Interviewer: How does a binder grip a helical surface where leucines lie among charged side chains? Our target is a FlgN family protein from Desulfonatronospira, and the binder is a nanobody.

Target sequence: MDIMAGLKRQKLALKLLHLLLQEEYAALMNNQPDKVSSLEFSLQELVRQMIREKEDVINAVQEAGFEGLGDYISSLDKKRAQKHMDLMNQLQDEEKKMALQAMKNATMAKALSDQSTALAREFFQQVSPRKPDTYSADGRRYAELSREGGFIRGRM

Starting nanobody: EVQLVESGGGLVQPGGSLRLSCAASGRTDSINFLGWFRQAPGQEREFVALILLASGATDYSDSAKGRFTISRDNAKNTVYLQMNSLKPEDTGVYFCAAFAVPPPFRDYWGQGTQVTVSS

Co-folded model of the target and the binder:
């Protein structure tokens, strides 16, 4: 595996993730729950693949005989080492931007979930029975995503 | 299973404009993003512009902001890159890219079109 190519692919994936999070924030603000659910699926799958590909980069570094990416970069000539360092700084910047957007989304989703819980409580007081299996699965998934501070939670 | 064909490259003077096109065909229903990347001789391929097909939301590299515009024509399965105020450092091969986000994450690339900015 080409380590530089793997790192560039992670930078690309972070850009895609950030744009999807911005779209999710807009869908939250416009009360579009079906769109939010679709975006959350894409976000979770992208994050899962990013984790696997990050592990692939780490494994490639270790197979080359280095303990970590820092040790690998230290073994390179000055020009190549600088290219890797610049890319790592760009990755860190993209990660910070993504994390800030994810936190913003999480705060919004929690506020909307709290409203939905209050409305559901009022509906139950009117003694209109629900079909628990259908609503419970959907409602629990919403509440869990909101409680964990955003829609990037799943199996991460 | 997704084919991307770029066109519109050429030789242009500094300050000039070009419009690149990328026609997508095949199983395009799964594609979430279309974008443009470029590669100068001896350099790594770098991001230029990206569009999310569902909403039309866009992102640009710092060097492209304010000069380049990505857009699409849904009726033709085509994405465009309008490049204005071109500079010699914009010279390179421009690649169209498509990304599917649902599993697995997949990327598809075109063959590239040459853009040369020279007096």
């Amino acid at each position: 595996m080409d380590i530089m190519a793997g790192l560039k692919r992670q930078k690309l994936a972070l850009k895609l993730l950030h744009l999807l999070l911005q779209e999710e924030y807009a869908a939250l603000m416009n009360n579009q729950p079906d769109k939010v659910s679709s975006l959350e699926f894409s976000l979770q799958e992208l994050v899962r693949q990013m984790i696997r590909e990050k592990e692939d980069v780490i494994n490639a570094v270790q197979e080359a005989g280095f303990e970590g990416l820092g040790d690998y970069i230290s073994s390179l000539d000055k020009k190549r080492a600088q290219k890797h360092m610049d890319l790592m700084n760009q990755l860190q910047d993209e990660e910070k931007k993504m994390a800030l957007q994810a936190m913003k989304n999480a705060t919004m989703a929690k506020a909307l979930s709290d409203q939905s819980t209050a409305l559901a409580r009022e509906f139950f007081q009117q003694v209109s029975p629900r079909k628990p299996d259908t609503y419970s699965a959907d409602g629990r998934r919403y509440a869990e995503l909101s409680r964990e501070g955003g829609f990037i939670r799943g199996r991460m | 299973e997704v084919q991307l064909v770029e066109s519109g490259g050429g030789l242009v003077q500094p300050g000039g404009s070009l419009r690149l096109s990328c026609a997508a065909s095949g199983r395009t229903d799964s594609i979430n993003f279309l974008g443009w990347f470029r590669q100068a001789p001896g350099q790594e391929r770098e991001f230029v512009a990206l569009i999310l097909l569902a909403s039309g939301a866009t992102d640009y590299s710092d060097s492209a902001k304010g000069r380049f515009t990505i857009s699409r024509d849904n009726a033709k399965n085509t994405v465009y890159l309008q490049m204005n105020s071109l500079k010699p450092e914009d010279t390179g091969v421009y690649f169209c890219a498509a990304f599917a986000v649902p599993p697995p994450f997949r990327d598809y690339w075109g063959q590239g079109t040459q853009v040369t900015v020279s007096s």

Designer: It has to cover nonpolar surface while leaving charges either paired or in water. Every structure and outcome here is a computational prediction, with no experimental measurement behind it. Numbering is sequential along each chain, not by an antibody scheme.

Interviewer: The first trial is F33I, in CDR1. What does Phe33 touch?

Designer: That is unclear, because the starting nanobody has no reliable placement on the target. The mutation comes out behind in the prediction. The variant's placement is also uncertain, so contacts cannot explain why.

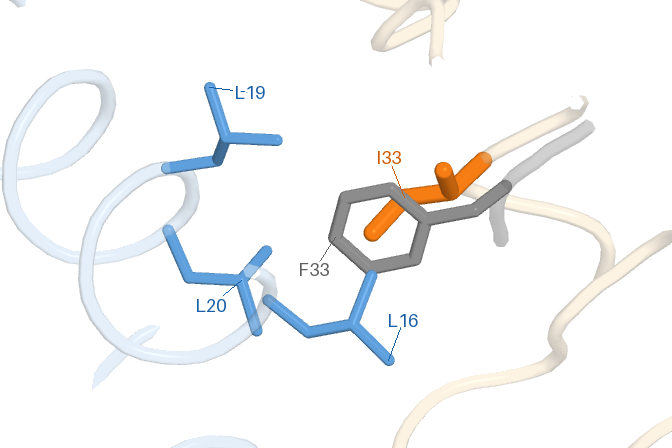
F33I beside target Leu16, Leu19 and Leu20, with the old side chain gray, the new one orange and target residues blue. In every panel, a dashed line is a polar contact in that particular model; some don't hold up in repeat predictions, and the text doesn't count them.

Interviewer: What about F99Y, in CDR3?

Designer: Phe99 has no dependable contacts either. Adding the hydroxyl puts the design behind the parent, meaning the best design so far, and the docking stays unresolved.

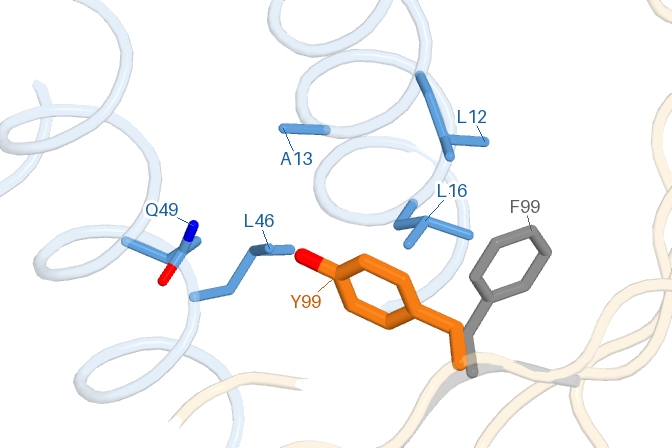
F99Y with target Leu12, Ala13, Leu16, Leu46 and Gln49.

Interviewer: And F33E, putting a charge in CDR1?

Designer: With Phe33's partners still unknown, this comes out behind too. No trustworthy pose emerges to explain it, and the starting sequence remains the parent.

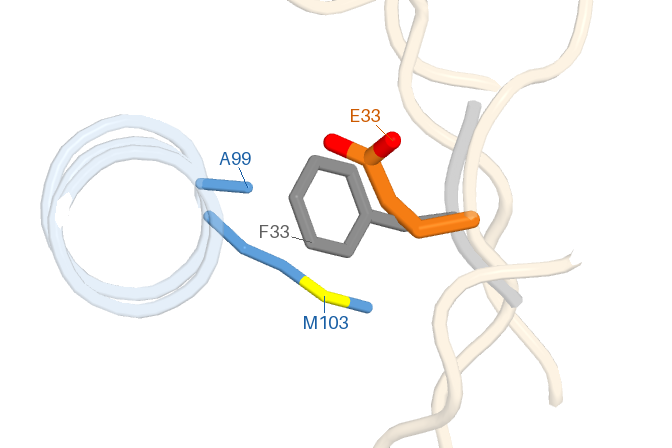
F33E near target Ala99 and Met103, with the old binder laid onto the new pose.

Interviewer: D107E lengthens an acidic CDR3 side chain. What happens?

Designer: Asp107 has no assignable partner. The mutation comes out far ahead in the prediction and becomes the parent. The nanobody now has a defined pose, with Glu107 forming a salt bridge to target Arg9. The extra methylene probably lets the carboxylate reach the arginine.

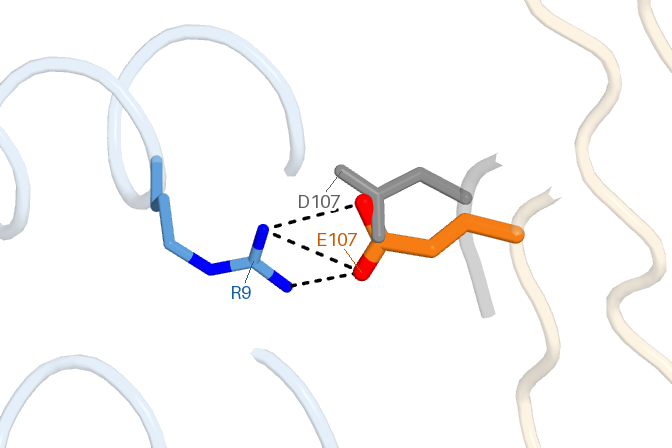
D107E with target Arg9.

Interviewer: How does V101I, also in CDR3, fare?

Designer: Val101 rests against target Ser42, Glu45 and Leu46. Isoleucine falls far behind. It meets the same residues, so the contacts give no clear cause, though the space may be too snug for another carbon.

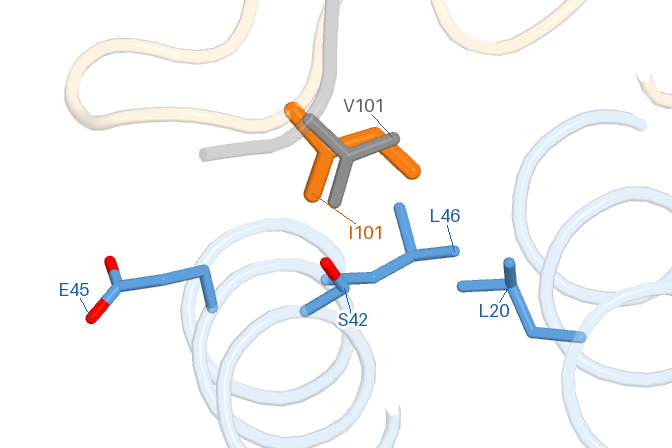
V101I among target Leu20, Ser42, Glu45 and Leu46.

Interviewer: What does P103K do, further along that loop?

Designer: Pro103 lies against target Phe41 and Glu45. The prediction is about level, and the parent stays. Lys103 only grazes Glu45 and makes no salt bridge, a reminder that neighboring opposite charges need not pair.

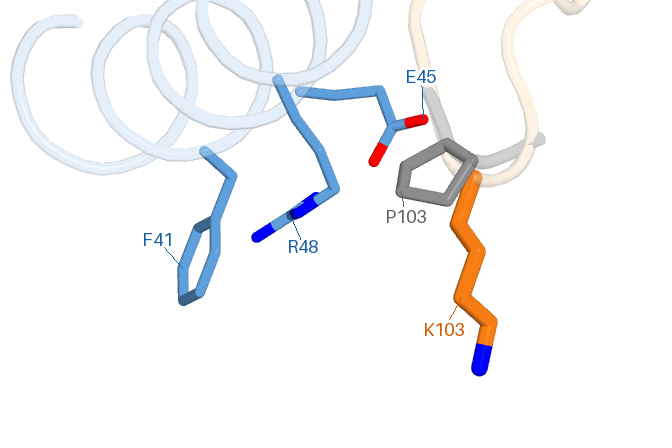
P103K with target Phe41, Glu45 and Arg48.

Interviewer: F99Y returns, now alongside Glu107. What is the ring doing in this parent?

Designer: Phe99 sits on target Leu12 and Leu16. Tyrosine comes out roughly even and is not carried forward. It covers the same leucines, suggesting that the ring does the work. The same mutation trails in the starting sequence, so its effect depends on the background.

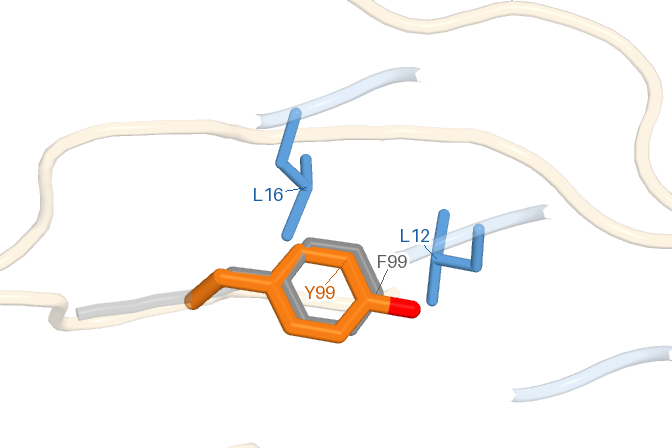
F99Y against target Leu12 and Leu16.

Interviewer: And enlarging another CDR3 ring, with F105W?

Designer: Phe105 contacts target Leu16, Leu46 and Gln49, and its backbone hydrogen-bonds to Glu45. Tryptophan lands far behind in the prediction. It touches target Arg9, Leu12, Ala13, Leu16 and Gln49, but leaves Leu46, and the backbone bond moves to Gln49. Binder Val101 also loses target Ser42. The bulkier indole probably cannot sit where the phenyl ring does, so it spreads wider but fits less well.

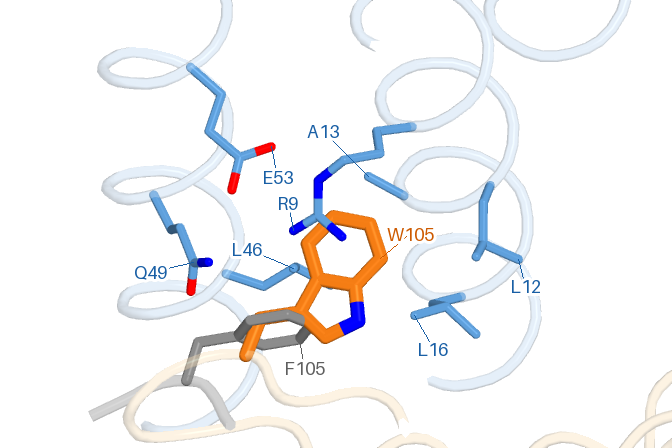
F105W amid target Arg9, Leu12, Ala13, Leu16, Leu46 and Gln49.

Interviewer: D59K reverses a charge in CDR2. What surrounds it?

Designer: Asp59 forms a salt bridge with target Lys15, though it also lies near the like-charged target Glu94. The reversal comes out far behind. Lys59 hydrogen-bonds to target His18 and leans on Leu19, the pose shifts, and binder Phe105 loses its backbone bond to target Glu45. The Lys15 pairing likely helps hold the nanobody in register.

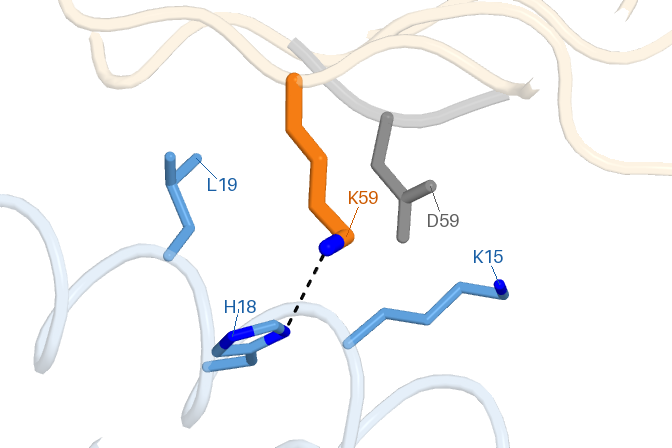
D59K with target His18 and Leu19.

Interviewer: Back in CDR3, what about P103V?

Designer: The parent's Pro103 still meets target Phe41 and Glu45. Valine comes out behind, keeping only the Glu45 contact. Binder Pro102 gains target Phe41 and Ser42, and framework Glu44 pairs with target Lys83, but framework Phe37 leaves target Leu12 and the binder's Phe105 backbone bond goes. Since lysine is tolerated here, valine's branching near the backbone may be what disturbs the loop.

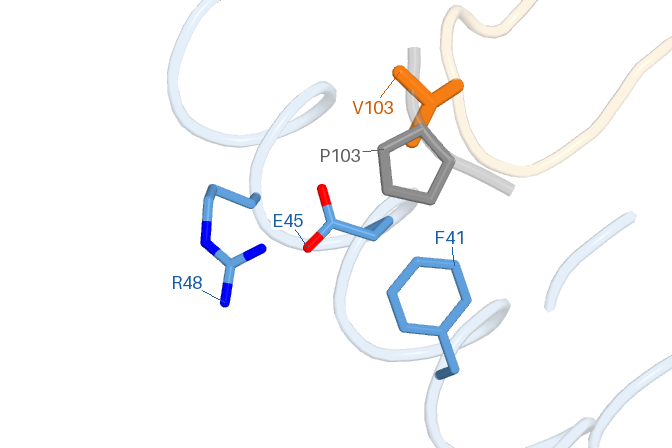
P103V beside target Phe41, Glu45 and Arg48.

Interviewer: F99V swaps a ring for a small aliphatic group. How does that compare?

Designer: Phe99 covers target Leu12 and Leu16, and replacing it leaves the design far behind in the prediction. The nanobody can no longer be placed reliably. With tyrosine tolerated in this parent, valine is probably too small to span those leucines.

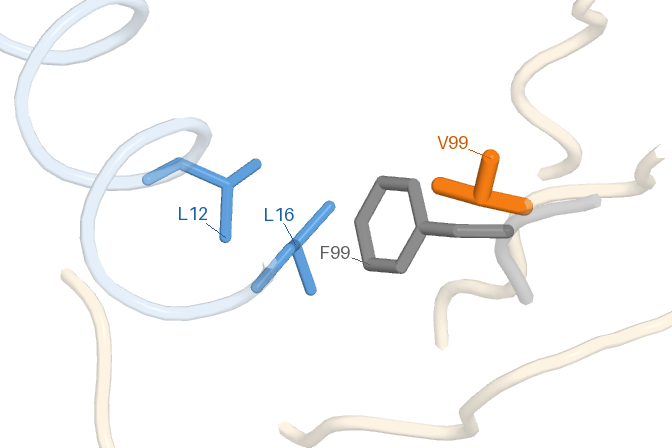
F99V near target Leu12 and Leu16, with the variant laid onto the earlier design's pose.

Interviewer: And F105H?

Designer: This changes the ring that lies against target Leu16, Leu46 and Gln49. Histidine comes out far behind, with no dependable pose. It is smaller and more polar, while tryptophan is larger, so the spot seems to need both phenylalanine's size and its nonpolar character.

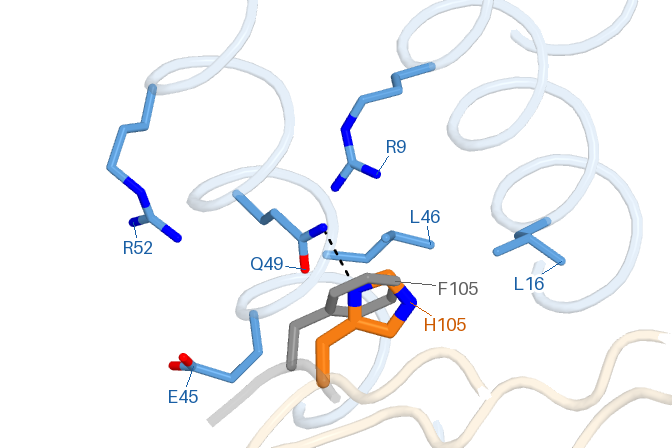
F105H with target Arg9, Leu16, Glu45, Leu46, Gln49 and Arg52.

Interviewer: What happens with P102L, in CDR3?

Designer: Pro102 only brushes target Ser42 and Glu45. Leucine comes out ahead in the prediction and joins Glu107 in the parent. It makes just a glancing contact with Ser42, so packing does not explain the gain. Releasing proline's backbone constraint may help the loop settle.

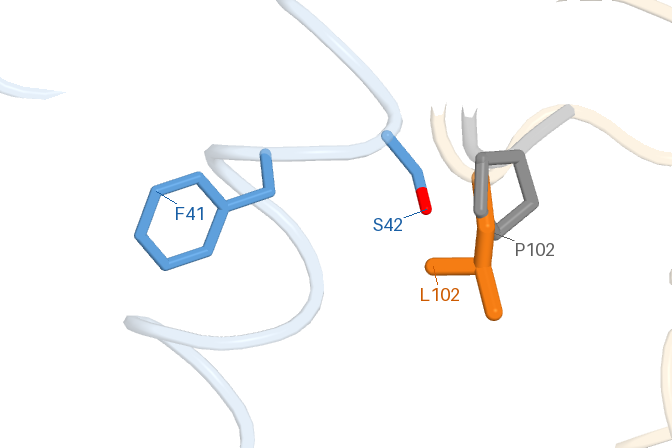
P102L near target Phe41 and Ser42.

Interviewer: And P104S, in the same loop?

Designer: Pro104 makes only faint contact with target Glu45. Serine moves the design ahead and is carried forward. Its own contact is just as faint, but its neighbors adjust: Val101 gains contact with target Glu45, and Leu102 settles against target Phe41 and Ser42. Meanwhile target Glu45 loses binder Pro103 and the Phe105 backbone bond, and framework Glu44 leaves target Met4. The benefit is probably indirect, through a more pliable loop.

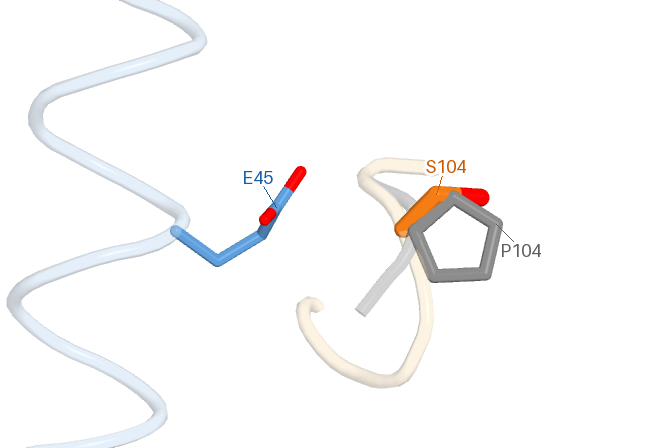
P104S with target Glu45.

Interviewer: What does L102F do to that arrangement?

Designer: Leu102 now lies against target Phe41, Ser42 and Glu45. Phenylalanine is about level in the prediction, so leucine stays. The ring contacts only Phe41, and aromatic packing there may offset what it gives up.

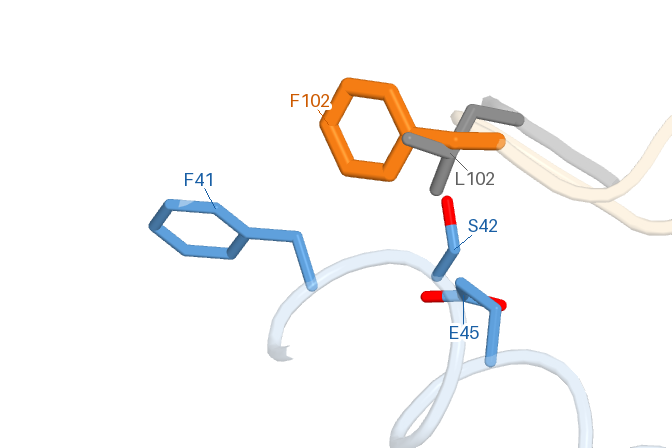
L102F beside target Phe41, Ser42 and Glu45.

Interviewer: Which design is best overall?

Designer: D107E/P102L/P104S, which comes out far ahead of the start in the prediction and has a confidently modelled interface.

Final nanobody: EVQLVESGGGLVQPGGSLRLSCAASGRTDSINFLGWFRQAPGQEREFVALILLASGATDYSDSAKGRFTISRDNAKNTVYLQMNSLKPEDTGVYFCAAFAVLPSFREYWGQGTQVTVSS

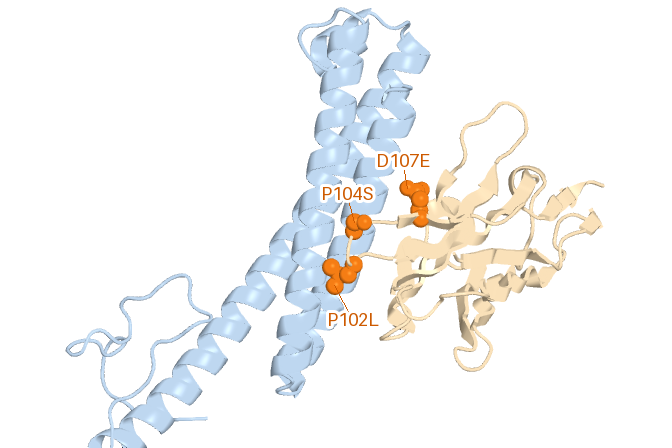
The whole final complex, with the target pale blue, the binder pale orange and the D107E/P102L/P104S side chains as orange spheres.

Interviewer: So what does this target want from a binder?

Designer: The predictions favor a nonpolar cover over its leucines. Binder Phe99 spans target Leu12 and Leu16, Phe105 meets target Leu16 and Leu46, and Val101 fits beside target Leu46. Binder Phe33, Leu50 and Leu52 together cover target Leu16, Leu19 and Leu20, while framework Phe37 and Phe47 meet target Leu12 and Lys15. Of that latter group, only Phe33 is varied, and only before a pose is established.

They also favor acidic partners for the target's bases: Glu107 for target Arg9, where length appears to matter, and Asp59 for target Lys15. Within CDR3 they prefer leucine or phenylalanine at 102, facing target Phe41, and serine over proline at 104.

The binder changes to avoid, on these predictions, are shrinking Phe99 to valine, enlarging Val101, putting valine at 103, making Phe105 bulkier or more polar, and reversing the charge of Asp59.